# Side-chain swaps in a minibinder against a Trichosporonaceae nucleic acid-binding protein

The target is a nucleic acid-binding protein from Trichosporonaceae.

Target sequence: MLGLARPTLNTAKATLGQRGYAKATLIGRLGAKPEVRQAGNGKSYVTYNLAVPKPPKRNEEGEVVRDEQGYTVRDTNWFTIFNFRPTAAQYMANLEPGTQLMVEASLETRTTPTEAGNVKDLLLREISHQVVSRKKN

Starting minibinder sequence: SFYENLPEGAKMLDMPFLIDKKGREGFAVYIEYRDKDGNVIVARQVYDEDDNLIFRTKRRKDQ

The predicted pose of the binder on its target:
């Protein structure tokens, strides 16, 4: 009897069992030490900028562009990330510039009024991070 | 970290990522600082994926 132990597929897992979902996974390097700031309610939070590489540039012939030293250069997407956990300042205090992180972040929209009307942008709220290391941090 | 190789008072301008001819990953840090004579120096410091400084180049900003 082939395949008897195959699990039953539950389509509800794919759609019905979730509350709303908006999340990003980012792998990059810290541009500077994380900064501790005060919110308007007196609570502290941490913010930091993560450098994440863009795809390599290609010329009109589809070839990867190289610099004078022969490197392929990937320009950087800079992401500002906010960590609102009450303990964030403690566990992020020792992170140094250049530390490689894998960050899981929720994506939230933010609307800012301006003279030209409302501007919508994205806020990245850290869910978690891991220091990416093999033998040196 | 690359932080230990920075001149005192250096300001980081950008951190592009690099792939060498052998496909090995690394990154550059573009920095600005003042030398002992007060000149503004712009330098490019190149690191491998283990944060080892491979080499650097520099020039005076006013050139």
């Amino acid at each position: 009897m082939l395949g008897l132990a195959r699990p039953t597929l539950n389509t509800a897992k794919a759609t019905l069992g979730q509350r709303g979902y908006a999340k990003a996974t980012l792998i990059g390097r810290l541009g500077a030490k994380p900064e501790v700031r005060q919110a308007g309610n007196g609570k502290s939070y941490v913010t930091y900028n993560l450098a994440v590489p863009k795809p390599p540039k290609r010329n009109e012939e589809g070839e990867v562009v190289r610099d004078e030293q022969g490197y392929t250069v990937r320009d950087t997407n800079w992401f500002t990330i906010f960590n609102f956990r009450p303990t964030a300042a403690q566990y992020m205090a020792n992170l140094e510039p250049g530390t490689q992180l894998m960050v899981e972040a929720s994506l939230e929209t933010r609307t800012t009024p301006t003279e030209a009307g409302n501007v919508k942008d994205l806020l990245l709220r850290e869910i978690s991070h891991q220091v990416v290391s093999r033998k040196k941090n | 970290s690359f932080y230990e190789n920075l001149p005192e008072g250096a300001k980081m301008l950008d951190m592009p990522f690099l792939i060498d001819k052998k496909g090995r990953e690394g990154f550059a840090v573009y920095i600005e600082y003042r030398d002992k004579d007060g000149n503004v120096i712009v330098a490019r410091q190149v690191y491998d994926e283990d944060d080892n400084l491979i080499f650097r180049t520099k020039r005076r900003k006013d050139q």

Every structure and binding outcome described here comes from computational prediction, and none from measurement.

## 1. M12H and K21Q

Met12, on the binder's first strand, rests against the target's Gly31 and Trp78, while loop residue Lys21 only grazes target Arg66 and Gly70. For the binder carrying M12H and K21Q, association is predicted to be strongly disfavored relative to the starting sequence, which remains the working design. No reliable bound structure emerges, and the effects of the two swaps cannot be separated.

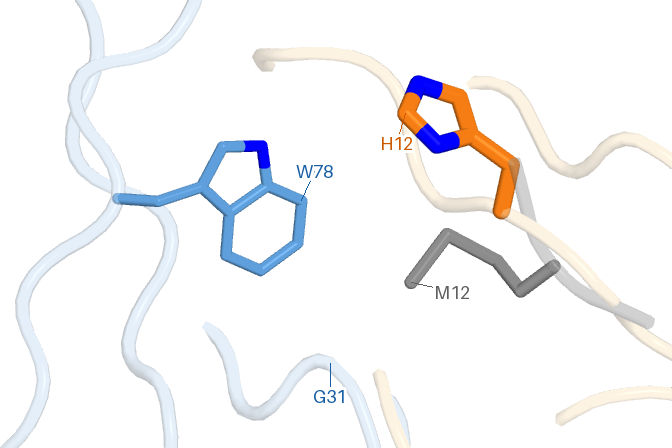
M12H overlaid on the earlier design's pose, with the old side chain in gray, the new one in orange, and target Gly31 and Trp78 in blue. Each close-up shows one of several predicted models, with close polar atoms joined by dashes; a bond that most other predictions lack is treated as absent in the text.

## 2. M12R

M12R alone replaces the methionine lying against target Gly31 and Trp78. This variant is predicted to be a far weaker binder than the working design. It cannot be placed on the target with confidence, which suggests that a long, positively charged side chain suits this site poorly.

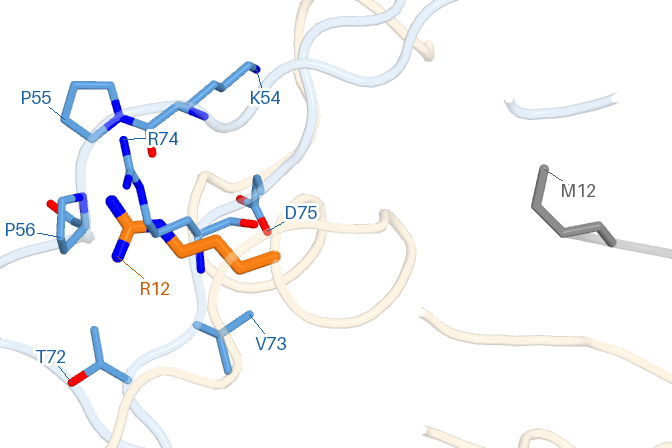
M12R overlaid on the earlier design's pose, with target Lys54 to Pro56 and Thr72 to Asp75.

## 3. M15F and E49Q

The binder's Met15 lies against target Arg29 and Trp78 and makes a backbone hydrogen bond to Thr76, whereas its Glu49 merely brushes Arg29. With M15F and E49Q, the binder is expected to bind much more weakly than the working design. Its placement is uncertain. A rigid ring may not fit where flexible methionine does, although the charge removed at position 49 could also matter.

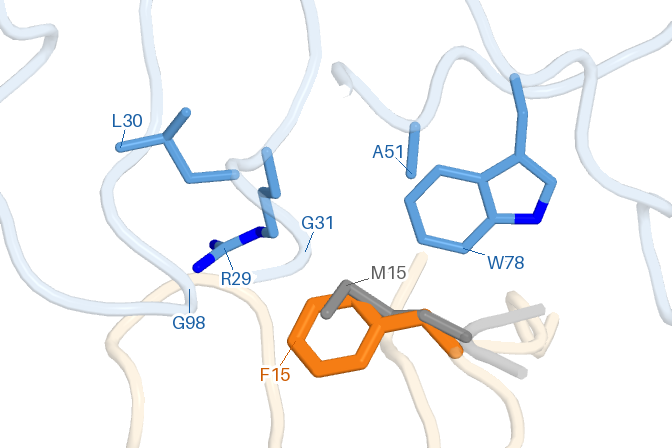
M15F overlaid on the earlier design's pose, among target residues including Arg29, Ala51 and Trp78.

## 4. D50E and N52Q

D50E and N52Q each lengthen a binder loop residue by one methylene group. Asp50 makes marginal contact with target Lys135, and Asn52 has no consistent partner. The predicted outcome is a gain of affinity, and both swaps enter the working design.

Glu50 now lies against target Lys136, while Gln52 remains unengaged. Elsewhere, binder Ile19 meets target Arg74, binder Glu25 forms a salt bridge with that arginine, and binder Glu4 approaches the like-charged target Glu96. The longer acid plausibly reaches the target's lysine-rich end more easily, but neither swap is tested alone.

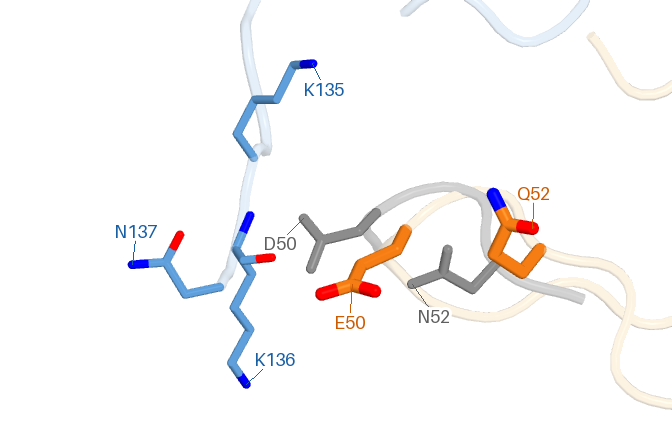
D50E and N52Q, with target Lys135, Lys136 and Asn137.

## 5. D14E

Asp14, on the binder's first strand, hydrogen-bonds to target Trp78. For the binder carrying D14E, modelled association is on par with the working design, and the swap is not kept. Glu14 has no lasting contact with the target, so the hydrogen bond appears dispensable.

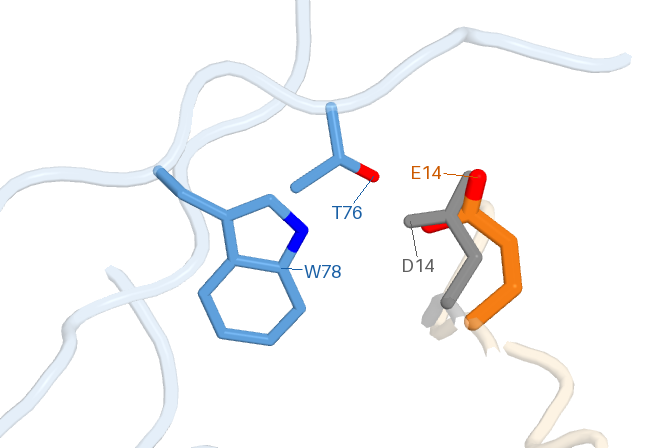
D14E, with target Thr76 and Trp78.

## 6. P16L and R44M

The binder's Pro16 skims target Val73, Arg74 and Thr76. Its Arg44, on the fourth strand, forms a salt bridge with target Asp67 and a hydrogen bond with Gln69. The variant with P16L and R44M is predicted to be a much weaker binder than the working design.

Leu16 settles against target Val73, but Met44 finds no stable partner, and binder Leu18 loses target Tyr71. Removing the charge pair may be costly, as may loosening a loop that proline constrained.

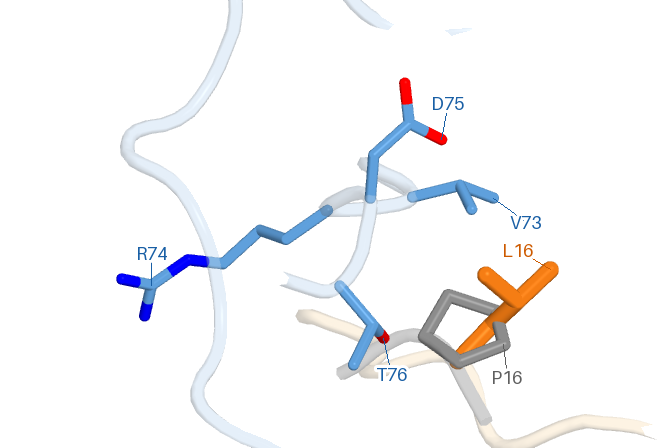
P16L, with target Val73 to Thr76.

## 7. R24W and V46A

Arg24, on the binder's third strand, has no persistent target contact, while Val46, on the fourth, touches target Tyr71. With R24W and V46A, the binder is computed to bind far more weakly than the working design. No dependable complex is obtained. Alanine may be too short to support the tyrosine ring, though the bulky tryptophan could equally be responsible.

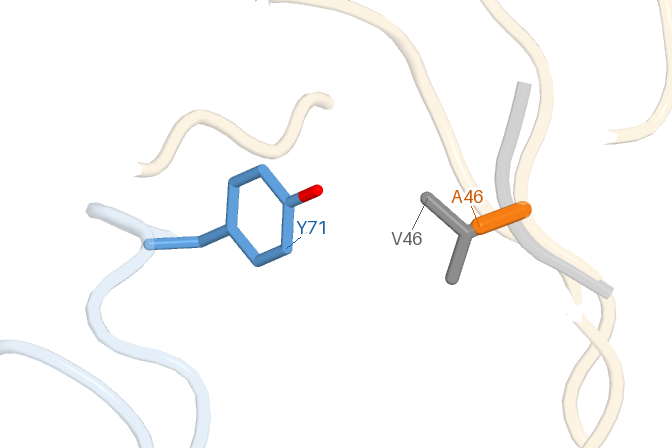
V46A overlaid on the earlier design's pose, with target Tyr71.

## 8. R44I and E49V

R44I and E49V replace two charged binder residues with branched hydrophobic ones. Arg44 engages target Asp67 and Gln69, and Glu49 lightly touches target Arg29 and Arg134. The prediction is a large loss of affinity against the working design, with no trustworthy binding geometry. Isoleucine, like methionine, cannot form the salt bridge, a possible shared cause that neither variant isolates.

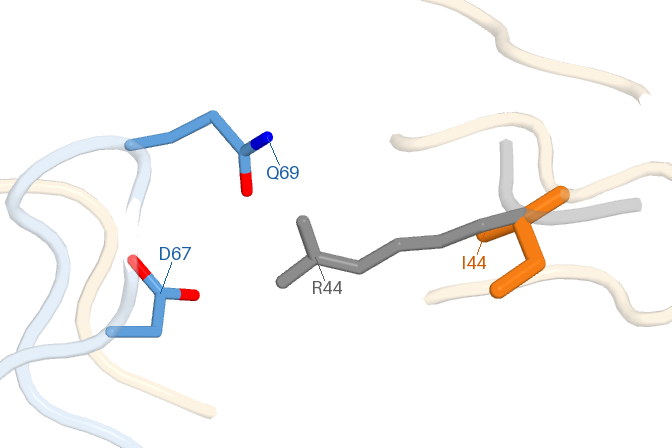
R44I overlaid on the earlier design's pose, with target Asp67 and Gln69.

## 9. M12Q

M12Q puts an amide where the binder's methionine meets target Gly31 and Trp78. Predicted association is comparable to that of the working design, which keeps Met12. Gln12 hydrogen-bonds to the backbone of target Gly31. Glutamine is neutral, flexible and close to methionine in size, which may explain why it is tolerated when the arginine and histidine variants are not.

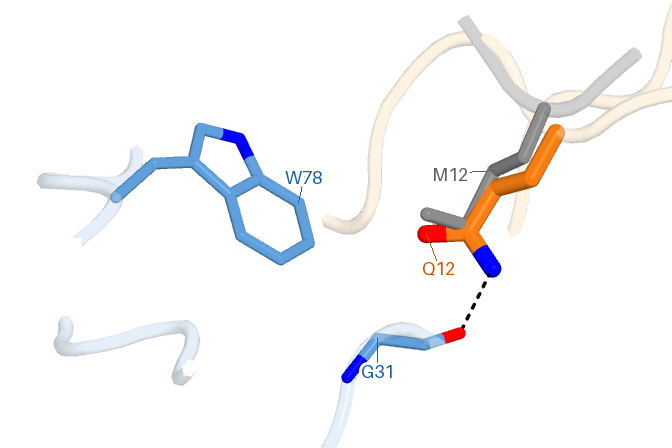
M12Q, with target Gly31 and Trp78.

## 10. F17Y and L18F

On the binder's second strand, Phe17 nestles against target Arg29, Ala51 and Pro53 and pairs its backbone with that of Arg74. Its neighbor Leu18 contacts target Tyr71 and Val73. The variant with F17Y and L18F is modelled as a weaker binder than the working design.

Tyr17 keeps the old contacts, leans on target Arg74 and hydrogen-bonds to the backbone of target Ala51. However, Phe18 loses Val73, and the salt bridge from binder Arg44 to target Asp67 disappears. The added bulk at either position may displace the neighboring target loop.

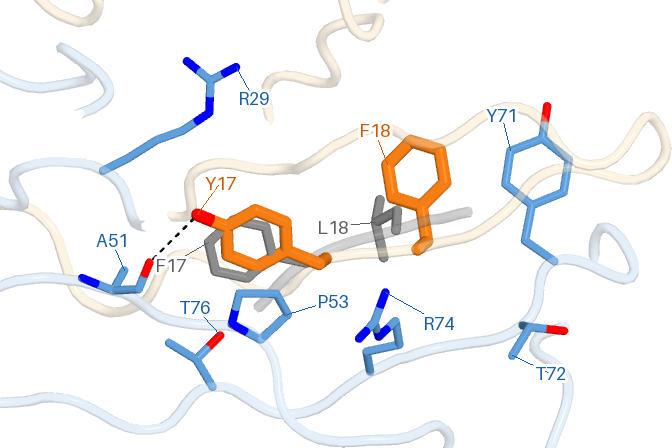
F17Y and L18F, among target residues including Arg29, Ala51, Pro53, Tyr71 and Arg74.

## 11. L18M

L18M changes only the binder leucine that spans target Tyr71 and Val73. This binder is expected to bind far more weakly than the working design, and its position on the target is unresolved. Since methionine is also hydrophobic, leucine's compact, branched shape probably matters, a reading consistent with the phenylalanine variant.

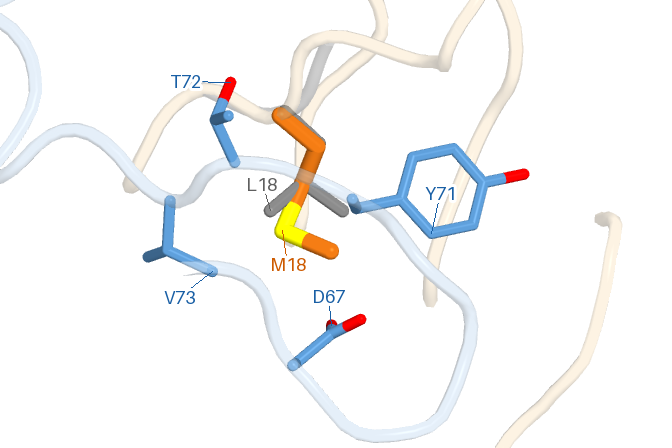
L18M, with target Asp67 and Tyr71 to Val73.

## 12. R24K and E49G

R24K alters a binder residue with no regular target partner, and E49G removes a side chain at the fringe of target Arg29 and Arg134. The predicted outcome is a loss of affinity relative to the working design. Lys24 stays unengaged, while Gly49 gains a backbone hydrogen bond to target Arg134. These contacts do not explain the loss.

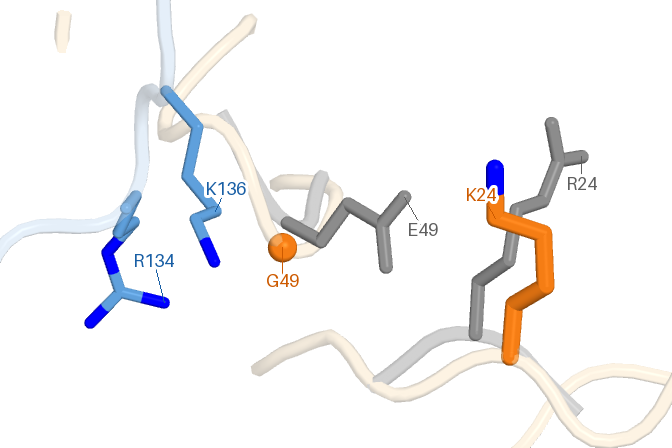
E49G and R24K, with target Arg134 and Lys136.

## 13. I19T and F55E

The binder's Ile19 pairs backbone to backbone with target Thr72 and rests against Thr72 and Arg74. Its Phe55, on the fifth strand, touches target Gln69. For the binder carrying I19T and F55E, association is predicted to be favored over the working design, and both swaps are carried forward.

Thr19 retains only the backbone pairing, while Glu55 lies against target Tyr71 and hydrogen-bonds to it. A carboxylate is a good partner for a tyrosine hydroxyl, and threonine is well suited to strands, so either swap or both may contribute.

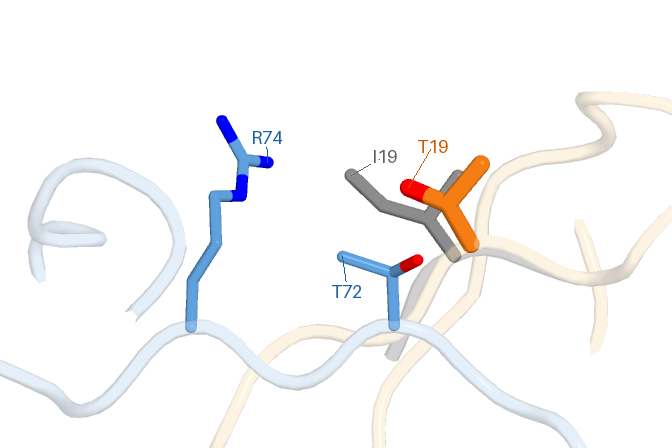
I19T, with target Thr72 and Arg74.

## 14. D51A

Asp51, in a binder loop, forms a salt bridge with target Arg29. The D51A variant is predicted to be a stronger binder than the working design and takes its place.

The new alanine scarcely reaches target Arg29 and Gly98. Binder Glu49 gains a backbone hydrogen bond to Arg29, and binder Asp14 loses its bond to target Trp78. Removing one of three consecutive acids may ease repulsion within the loop and let it settle against the arginine differently.

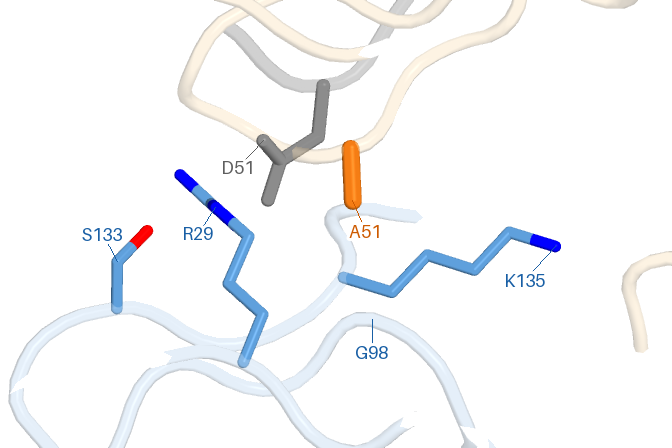
D51A, with target Arg29, Gly98, Ser133 and Lys135.

## 15. F17P and R44K

F17P replaces the binder residue that covers target Arg29, Ala51 and Pro53 and pairs with the Arg74 backbone. R44K shortens the salt-bridge partner of target Asp67. The computed outcome is a large loss of affinity compared with the working design.

Lys44 keeps the salt bridge and also engages target Gln69. Pro17 touches only target Pro53 and Arg74, without the backbone pairing. Proline, lacking both an aromatic ring and an amide hydrogen, is the likelier cause, though it is not tested alone.

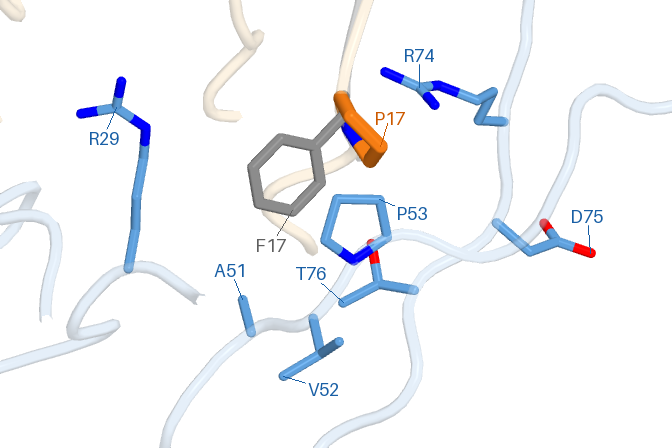
F17P, among target residues including Arg29, Ala51, Pro53 and Arg74.

## 16. F27L

Phe27, on the binder's third strand, lies against target Arg29. With F27L, the binder is predicted to bind much more weakly than the working design. Leu27 still touches Arg29, but the backbone bond from binder Glu49 moves to target Arg134, and binder Arg44 loses its salt bridge. A flat aromatic face may hold Arg29 in place, perhaps through a cation–π interaction that leucine cannot offer.

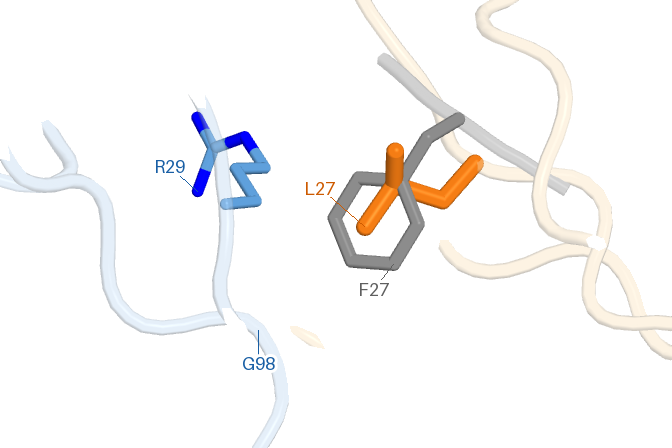
F27L, with target Arg29 and Gly98.

## 17. F17E

F17E puts an acid where the binder's ring meets target Arg29, Ala51 and Pro53. Modelled association is strongly disfavored relative to the working design. Glu17 keeps Pro53 and the backbone pairing with target Arg74 but loses Arg29 and Ala51, and binder Glu49 also releases Arg29. Strand pairing thus seems insufficient without the ring, even when the replacement is opposite in charge to the nearby arginines.

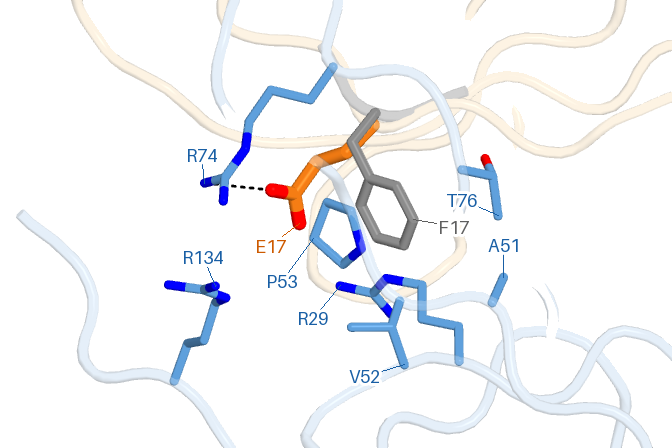
F17E, among target residues including Arg29, Ala51, Pro53 and Arg74.

## The final design and what the target favors

The best design overall is variant 14, which carries I19T, D50E, D51A, N52Q and F55E. It is predicted to bind far better than the starting design, with a confidently modelled interface.

Final sequence: SFYENLPEGAKMLDMPFLTDKKGREGFAVYIEYRDKDGNVIVARQVYDEEAQLIERTKRRKDQ

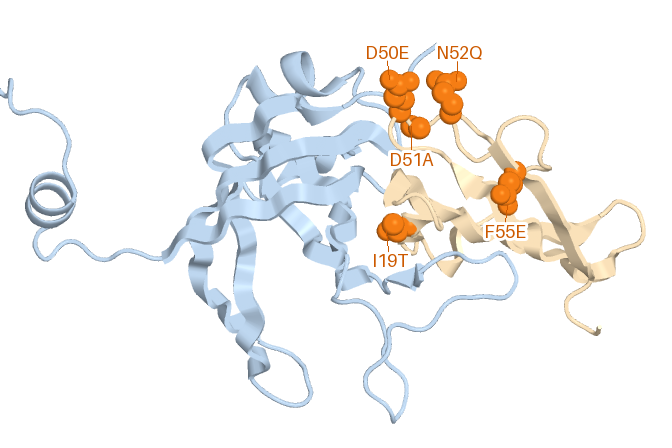
The whole final complex, with the target in pale blue, the binder in pale orange and the side chains that differ from the start as orange spheres.

The predictions favor a binder strand that pairs with target Thr72 and Arg74, aromatic rings at binder positions 17 and 27 against target Arg29, and leucine at 18 across target Tyr71 and Val73. Near target Trp78, they favor neutral, flexible side chains: methionine or glutamine at binder position 12 and, less certainly, methionine at 15. At binder position 51, alanine is preferred to aspartate despite the lost salt bridge.

Paired swaps tentatively support a positive charge at binder position 44 facing target Asp67, and glutamates at 50 and 55 facing target Lys136 and Tyr71. Binder Phe2, against target Pro97 and Gly98, and binder Asp20, against target Tyr71, also line the interface but remain untested.

The predictions argue most clearly against arginine at 12, glutamate at 17, methionine at 18 and leucine at 27, and probably against proline in the pairing strand. Around target Arg29 and Tyr71, they reward a particular side-chain shape more than hydrophobicity alone.